# Fitting an antibody to a bacterial dehydratase, side chain by side chain

An arginine sat on one of the target's helices, its long, positively charged side chain surrounded by glutamates, leucines and a lysine. The target was a putative pterin-4-alpha-carbinolamine dehydratase from bacteria, and the binder was an antibody Fv. Every structure here was computed, and every binding outcome was a prediction drawn from a modeled interface, not a measurement.

Target sequence: MKTPLLSSEELTASLATLNGWAVEGKEIVKTFKFAAYLAGIDFVSKLGHAAEAMNHHPDLIVGWRKVTVKLSTHSAGGLTELDLTLAREAEKIASA

Starting design: VH: EVQLQQSGADLVKPGASVKLSCTASGFTHTNYWIHWVKQRPEQGLEWIGRIFLKNGYAKYDPKFQGKATITTDTSSNTAYLQLSSLTSEDTAVYYCASPPYGYWDAMEYWGQGTSVTVSS VL: DIQMTQSPASLSASVGETVTITCRASGNILTWFAWYQQKQGKSPQLLVYSASNLADGVPSRFSGSGSGTQYSLKINSLQPEDFGSYYCQHHFLFSVTFGGGTKLEIK

Here is the predicted structure of the unmutated complex.
């Protein structure tokens, strides 16, 4: 039932195509920048709905025209495919 | 322009193995993925697995664990699909396919397919 | 382990008609969803990505829609070149699953 941790090879391959995501301990992190403060709020709202649909939730830090997304799977003690999937979703929302 | 060129058709005996190839060209980056897809005669498409060419990381559909082995030769931008212990169930056209960027993208590019016929 | 149920399995229609093909996913796939066309003897060709975006070169008579668990492909004013097989696909949570396909034939 538990989603397995990503191997280092799998993580490396996946992150090669996700620009701007960094591994920080047991998390992947990216700060998204926006032309307007409310664009960041809209991004947070849309990503939040996706997170609810997946039952997998990022930590979101809203700053001045930027949002930092932090992803980890606490029940697995590290990074899983759920983290990468939500990272891809964040990229899709941000580029729309 | 991205192109995927596959090896030619094979007629093989049950119990044998076969190794198919798919050579990629025209990508504007080096971080690309090759997927393998099976299609039995008059049947639908089945995903076999994928490989990241740069480091050889492969992931398989559970149905193909033990049947399929996906490998790569990064010096020639070639992915391989090896099928073992062939039976009539393995008679199919095998496609390679590739998304434009990450493995999560839809498969925009397709090879021409390789026909494998397993007959006694 | 998200399953795709595609319907109908076969469909007969005439040139000029409008048809709709559907797929249901067993769980929410957040529009990580695509449609492919396959003409007899040819490789599949991408039609729609992200549920509703037409791939380059695809005629505007094709349209995709849906979200969550239900997705549709609509073909307005069928042309002779549109007959063939159509497959849906999700690519959510590291997995790839194709629907069973729809064979679209000339009536």
């Amino acid at each position: 039932m538990k989603t397995p941790l990503l191997s280092s090879e799998e993580l490396t391959a996946s992150l090669a195509t996700l620009n701007g995501w960094a591994v920080e301990g047991k998390e992947i992190v990216k700060t998204f920048k926006f032309a307007a403060y409310l664009a960041g709020i809209d991004f947070v709202s849309k990503l939040g709905h996706a997170a609810e649909a997946m039952n997998h939730h990022p930590d979101l830090i809203v700053g001045w025209r930027k949002v930092t997304v932090k992803l980890s799977t606490h029940s697995a003690g590290g990074l899983t495919e759920l983290d990468l999937t939500l990272a891809r979703e964040a990229e899709k929302i941000a580029s729309a | 322009e991205v192109q995927l060129q596959q090896s030619g058709a094979d007629l093989v005996k049950p119990g044998a193995s076969v190794k198919l190839s798919c050579t990629a060209s025209g990508f504007t980056h080096t971080n690309y993925w090759i997927h393998w897809v099976k299609q039995r005669p008059e049947q639908g498409l089945e995903w076999i697995g994928r490989i990241f060419l740069k480091n050889g990381y492969a992931k398989y559909d559970p149905k193909f664990q033990g049947k399929a082995t996906i490998t790569t030769d990064t010096s020639s931008n070639t992915a391989y699909l090896q099928l073992s212990s062939l039976t009539s169930e393995d008679t199919a056209v095998y496609y390679c396919a590739s998304p434009p960027y990450g493995y999560w993208d839809a498969m925009e590019y397709w090879g021409q397919g390789t026909s494998v016929t397993v007959s006694s | 382990d998200i399953q795709m149920t595609q319907s109908p399995a076969s469909l007969s229609a005439s040139v000029g008609e409008t048809v709709t093909i559907t797929c249901r996913a067993s769980g929410n796939i957040l529009t990580w969803f695509a449609w492919y066309q396959q003409k007899q003897g040819k490789s599949p060709q991408l039609l729609v990505y992200s549920a509703s975006n037409l791939a380059d070169g695809v005629p505007s008579r094709f349209s995709g829609s849906g979200s969550g668990t239900q997705y549709s492909l609509k073909i307005n004013s069928l042309q002779p070149e549109d007959f063939g097989s159509y497959y849906c696909q999700h690519h959510f949570l590291f997995s790839v699953t194709f629907g069973g396909g729809t064979k679209l034939e000339i009536k």

HC and LC mark the binder's heavy and light chains, and residues without either label belong to the target. Numbering is sequential along each chain. Each candidate was made from, and compared with, the best design so far, called the working design.

## Candidate 1: LC F94W

Following LC F94W, the complex was predicted to be about equally stable. The phenylalanine in CDR-L3 had touched target L6, E10, E81 and L84, whereas tryptophan kept only E81. A new hydrogen bond from the LC L93 backbone to target R88 may have offset the loss. The mutation was not kept.

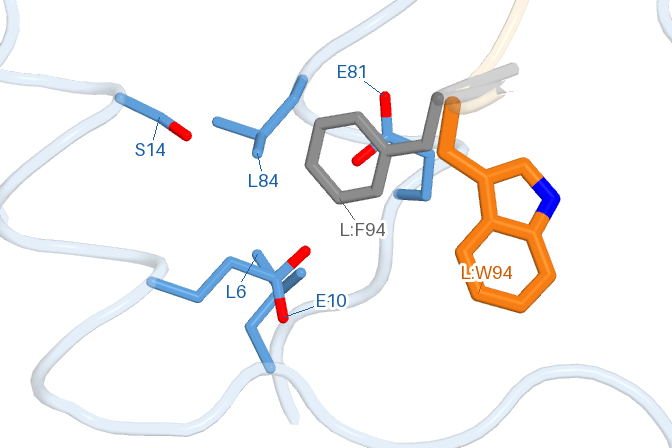
LC F94W near target L6, E10, E81 and L84, with the old side chain gray, the new one orange and target residues blue. Dashes in these pictures mark polar contacts in a single prediction; some don't hold up in repeat predictions, and the text doesn't count them.

## Candidate 2: HC F52V and HC N55E

HC F52V and HC N55E were modeled together, and they appeared to impair binding severely. In CDR-H2, the phenylalanine had covered target A13 and A16, while the asparagine hydrogen-bonded to the E9 backbone. The variant had no reliable pose. Valine may have been too short, or glutamate unwelcome beside acidic E9 and E10. Both were dropped.

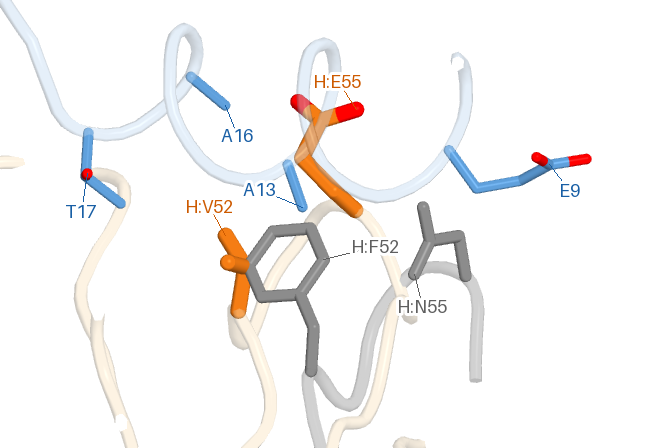
HC F52V and HC N55E with target E9, A13, A16 and T17.

## Candidate 3: HC W104Y and LC W32F

Per the model, HC W104Y with LC W32F probably boosted affinity. In CDR-L1, phenylalanine gave up tryptophan's hydrogen bond to target E89 but lay against T85 and E89 as well as R88 and K92. In CDR-H3, tryptophan had rested on T17, L18 and R88, while tyrosine only grazed R88, K92 and S95.

Neighboring HC Y103 gained packing against R88, E91 and K92, although HC N31 lost its hydrogen bond to the A16 backbone. Smaller rings may have fitted better among these long target side chains. The pair entered the working design.

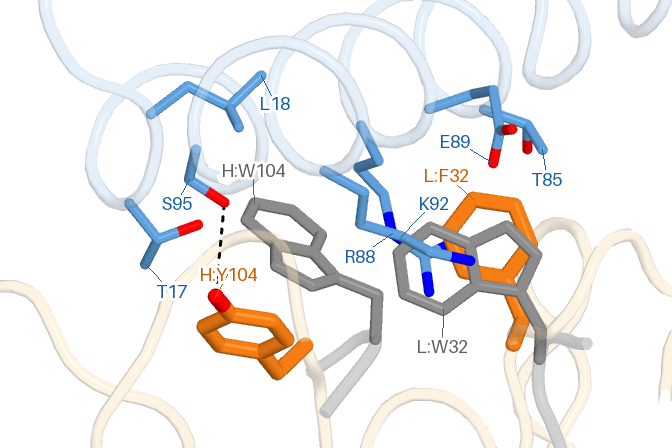
LC W32F and HC W104Y among target T17, L18, T85, R88, E89 and K92.

## Candidate 4: HC N31S and HC Y57F

With HC N31S and HC Y57F, the binder's engagement was expected to be preserved. Serine in CDR-H1 traded packing on target A16 for a glancing touch on T17. Phenylalanine in CDR-H2 stayed against E9 and E10 without tyrosine's hydrogen bond to E10, and LC H91 lost a hydrogen bond to R88. Those bonds seemed to add little net benefit, as often happens where water competes. Neither mutation was kept.

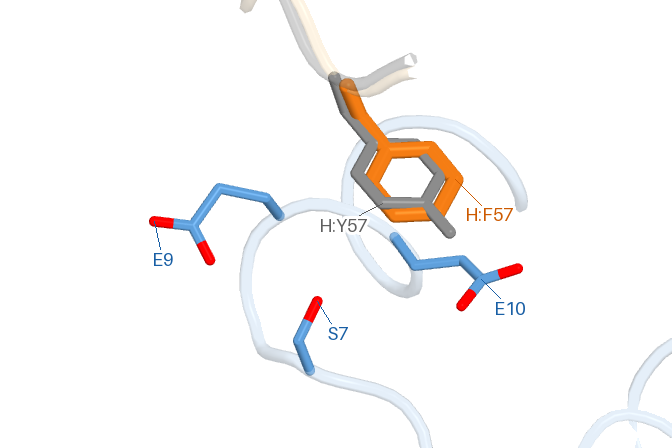
HC Y57F beside target S7, E9 and E10.

## Candidate 5: HC Y57F and HC Y103I

The variant with HC Y57F and HC Y103I was predicted to be better able to bind. Phenylalanine again kept the packing on target E9 and E10 and lost the hydrogen bond. Isoleucine made no lasting contact, giving up tyrosine's packing on R88, E91 and K92 and its hydrogen bond to S95.

The gains came elsewhere. HC K59 formed a salt bridge with E10, and HC Y104 reached L18 and hydrogen-bonded to the T17 backbone, though LC H91 lost its bonds to R88. The two mutations may have made room for their neighbors, and both were carried forward.

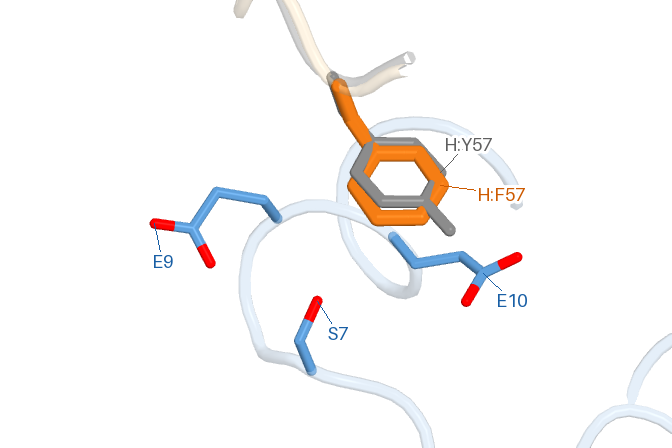
HC Y57F with target S7, E9 and E10.

## Candidate 6: HC F52W and LC L93P

Following HC F52W and LC L93P, the modeled complex was far less stable. The phenylalanine had lain over target A13 and A16, and the leucine against E81, L82 and T85. No dependable pose emerged. Tryptophan could have crowded the helix, or proline could have distorted CDR-L3. The working design stayed as it was.

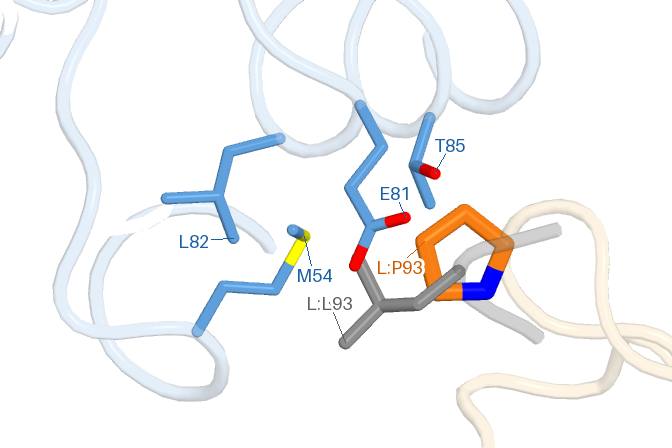
LC L93P laid onto the earlier pose, near target M54, E81, L82 and T85.

## Candidate 7: HC Y101P

When HC Y101P was modeled, it appeared to leave binding essentially unaffected. Proline lost this CDR-H3 tyrosine's packing on target T17, and the hydrogen bond from HC Y104 to the T17 backbone went too. That suggested T17 was a minor part of the site. The mutation was not adopted.

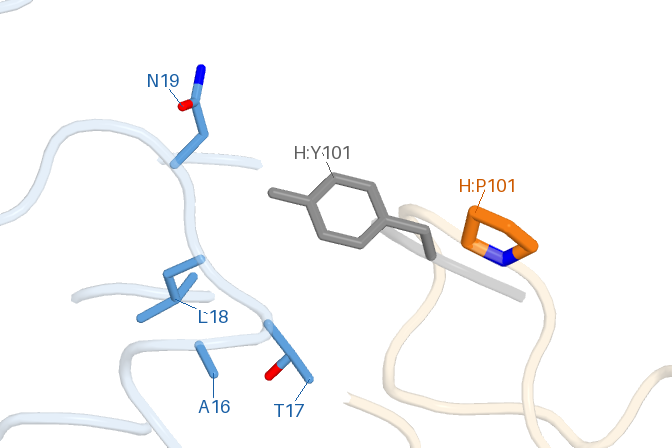
HC Y101P near target A16, T17, L18 and N19.

## Candidate 8: LC L30I and LC L93D

Per the model, LC L30I with LC L93D probably lowered affinity sharply. LC L30 had nestled against target A50 and M54, with its backbone bonded to K92, and LC L93 had met E81, L82 and T85. The variant could not be placed with confidence. Aspartate seemed a poor match for a greasy patch beside a glutamate, but isoleucine's different branching could also have mattered. Both were discarded.

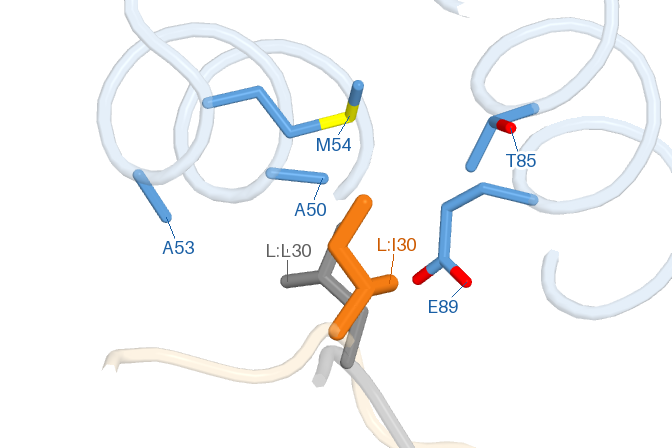
LC L30I laid onto the earlier pose, near target A50, A53 and M54.

## Candidate 9: HC F57Y and LC F32W

On taking back two starting residues through HC F57Y and LC F32W, the binder was expected to engage less well. Hydrogen bonds to target E10 and E89 returned, and CDR-H3 gained packing on E91 and K92. However, the LC ring stopped packing on T85 and E89, HC K59 lost its salt bridge to E10, and CDR-H3 lost contacts with T17. The restored bonds apparently did not repay those losses, so both phenylalanines stayed.

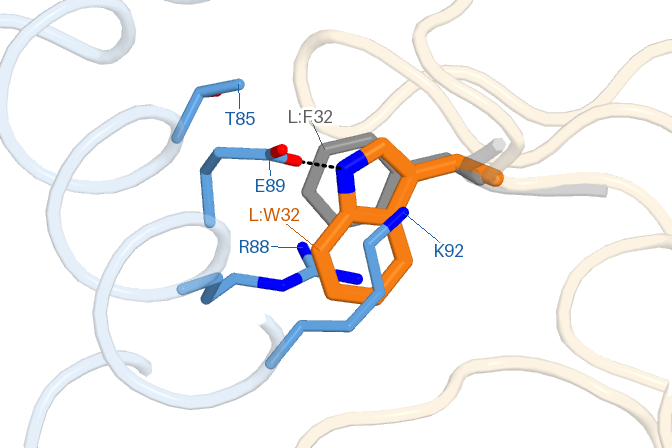
LC F32W with target T85, R88, E89 and K92.

## Candidate 10: HC W33Y and LC N28Q

HC W33Y with LC N28Q was predicted to leave the binder much less able to bind. The CDR-H1 tryptophan had pressed on target A13, whereas the CDR-L1 asparagine only brushed A53. That made the tryptophan's loss the likelier cause, though two simultaneous mutations and an uncertain pose left the question open. Neither was retained.

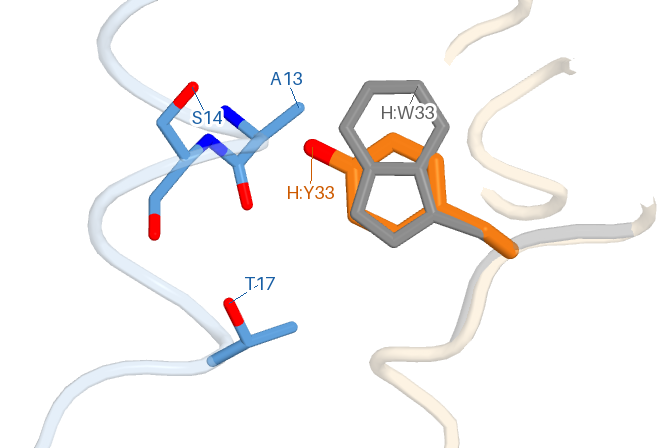
HC W33Y laid onto the earlier pose, near target A13, S14 and T17.

## Candidate 11: HC F52G and LC L93F

Following HC F52G and LC L93F, the complex was computed to be far less stable, with no trustworthy pose. Glycine removed the ring covering target A13 and A16, while phenylalanine added bulk where leucine had fitted against E81, L82 and T85. Either could have spoiled a close fit, and both were set aside.

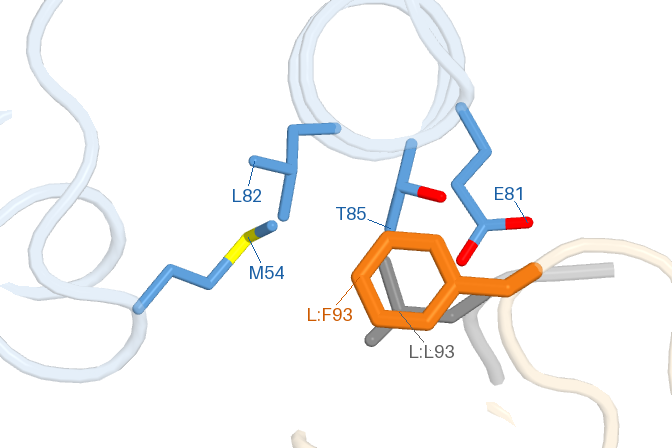
LC L93F laid onto the earlier pose, near target M54, E81, L82 and T85.

## Candidate 12: LC H91D

LC H91D was modeled alone, and it appeared to enhance binding. The CDR-L3 histidine had no steady partner in the working design. Aspartate formed a salt bridge with target R88, and its backbone hydrogen-bonded to the same residue. A carboxylate complements arginine in both charge and geometry, which plausibly explained the gain.

HC K59 also gained a salt bridge to E81, and HC Y104 added a backbone hydrogen bond to R88 and packing on E91. HC Y104 let go of T17, LC L93 of E81, and LC F94 of E10. The mutation joined the working design.

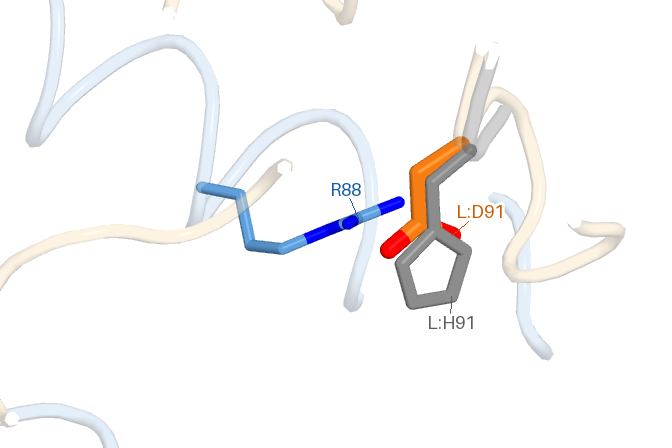
LC H91D beside target R88.

## Candidate 13: HC N55L and HC F57H

Per the model, HC N55L with HC F57H probably lowered affinity. Leucine exchanged asparagine's hydrogen bond to the target E9 backbone for packing on T12 and A13, while histidine kept the ring contacts with E9 and E10. The LC L30 backbone also lost its bond to K92. The added packing may have been a poor substitute for these bonds, and the pair was dropped.

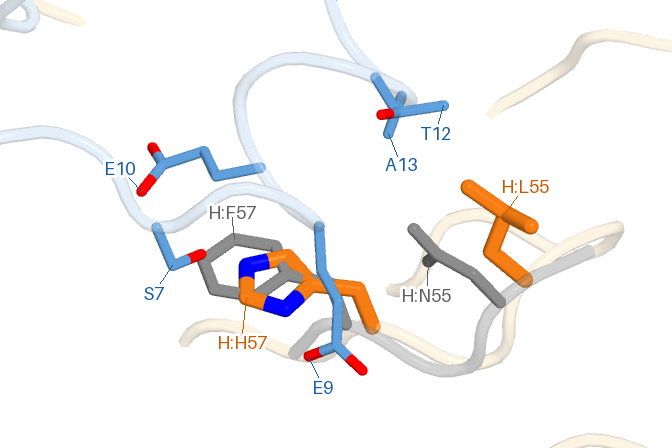
HC F57H and HC N55L with target E9, E10, T12 and A13.

## Candidate 14: HC W33S

With HC W33S, engagement was expected to be badly impaired, and the binder found no convincing pose. This single mutation tied the loss directly to the tryptophan. Its broad ring had covered target A13, and serine was presumably too small to reach so short a side chain. The tryptophan stayed.

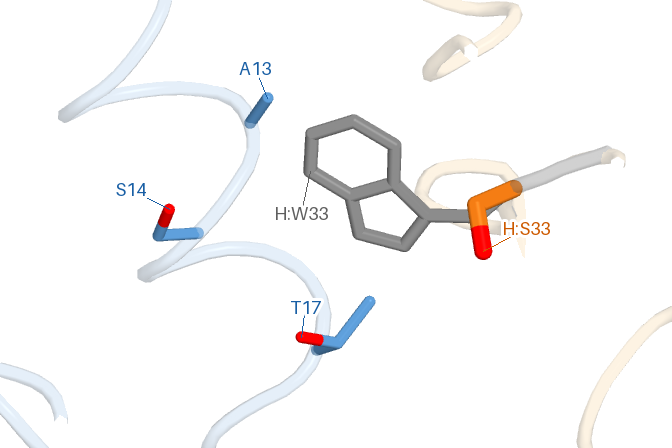
HC W33S laid onto the earlier pose, near target A13, S14 and T17.

## Candidate 15: HC N55I and HC K59I

The variant with HC N55I and HC K59I was predicted to be far less able to bind. HC I55 touched target E9 without the backbone hydrogen bond, and HC I59 offered nothing in place of the salt bridge to E81. LC L93 regained E81, but LC L30 lost its bond to K92 and LC F92 left M54. Nonpolar side chains seemed ill suited to these polar roles, and neither was kept.

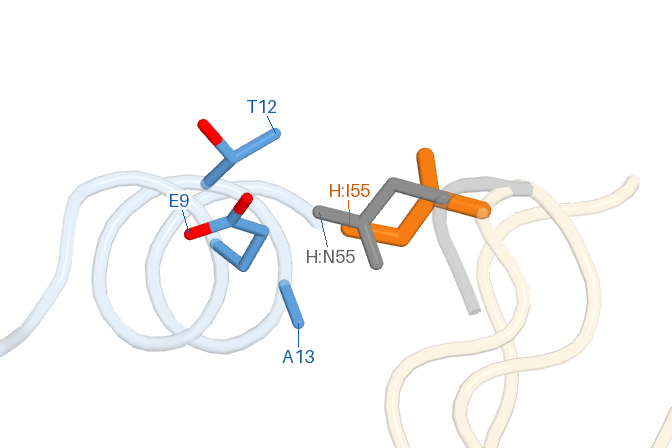
HC N55I near target E9, T12 and A13.

## Candidate 16: HC F57Y and LC F94N

Following HC F57Y and LC F94N, the predicted complex was less stable, and the binder shifted. Asparagine touched only target T85, where phenylalanine had spanned E81, L84 and R88. The HC ring moved from E9 and E10 to A13, S14 and T17, while HC W33 and HC F52 slid from A13 to T17. Pulling those rings off the alanine may have been the cost. The working design was unchanged.

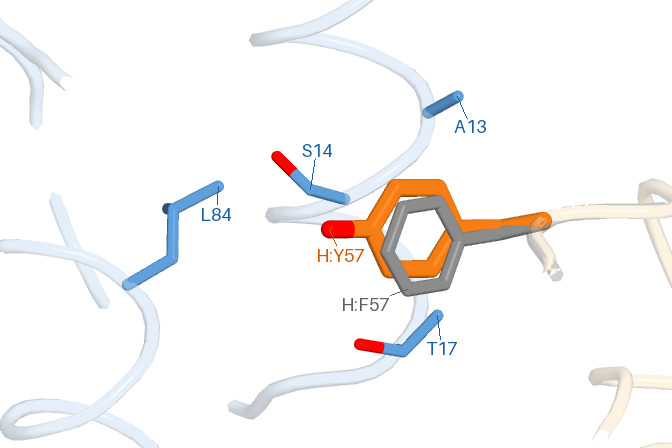
HC F57Y with the old binder laid onto the new pose, near target A13, S14, T17 and L84.

## Candidate 17: HC Y101R

When HC Y101R was modeled, binding appeared about the same. Tyrosine had only skimmed target T17, L18 and N19, and arginine made no persistent contact. As with proline earlier, the position seemed to contribute little, and the mutation was not kept.

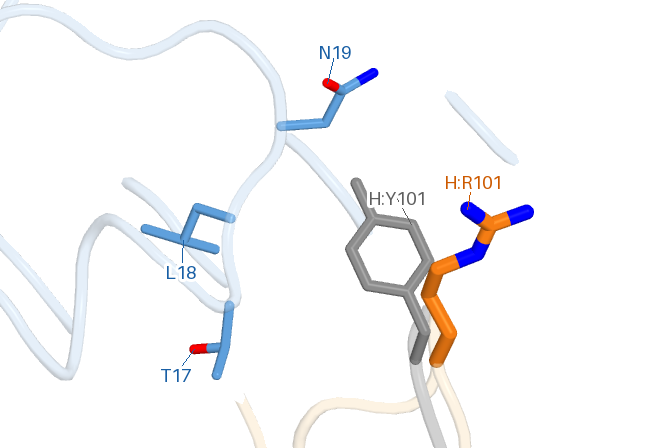
HC Y101R near target T17, L18 and N19.

## What this target wanted from a binder

Candidate 12 was the best design overall, predicted to bind far better than the start. It carried HC Y57F, HC Y103I, HC W104Y, LC W32F and LC H91D.

Final design: VH: EVQLQQSGADLVKPGASVKLSCTASGFTHTNYWIHWVKQRPEQGLEWIGRIFLKNGFAKYDPKFQGKATITTDTSSNTAYLQLSSLTSEDTAVYYCASPPYGIYDAMEYWGQGTSVTVSS VL: DIQMTQSPASLSASVGETVTITCRASGNILTFFAWYQQKQGKSPQLLVYSASNLADGVPSRFSGSGSGTQYSLKINSLQPEDFGSYYCQHDFLFSVTFGGGTKLEIK

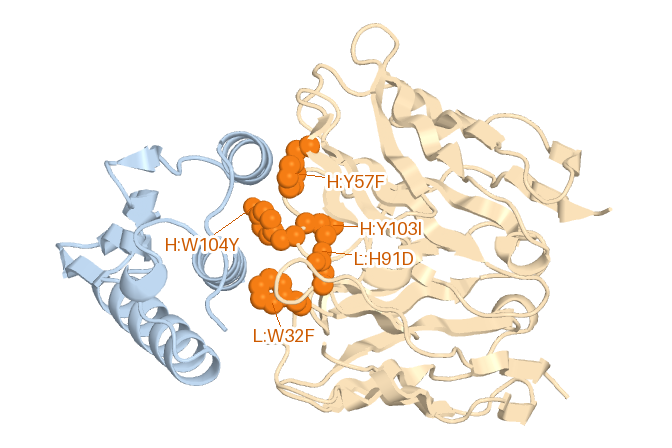
The final complex, with the target pale blue, the binder pale orange and side chains that differ from the start as orange spheres.

The predictions favored an acidic partner for target R88, supplied by LC D91, with the rings of LC F32, LC F94 and HC Y104 around it. Charge pairing continued from HC K59 to E81 and from HC D105 to K92, though the latter was never tested by mutation.

They also favored broad aromatics, HC W33 and HC F52, over the A13 and A16 patch, a hydrogen-bonding side chain at HC N55 for the E9 backbone, and phenylalanine at HC 57. Nonpolar LC L30, LC F92 and LC L93 covered the surface formed by A50, M54, L82 and T85. HC 101 tolerated change, and HC 103 needed no direct contact.

The clearest thing to avoid was shrinking HC W33. The predictions also went against every candidate that replaced HC F52, HC N55, HC K59 or LC L93, although those mutations always came in pairs. Bigger rings and extra hydrogen bonds did not reliably help, and the modeled interface did best with matched charges and rings sized to the available space.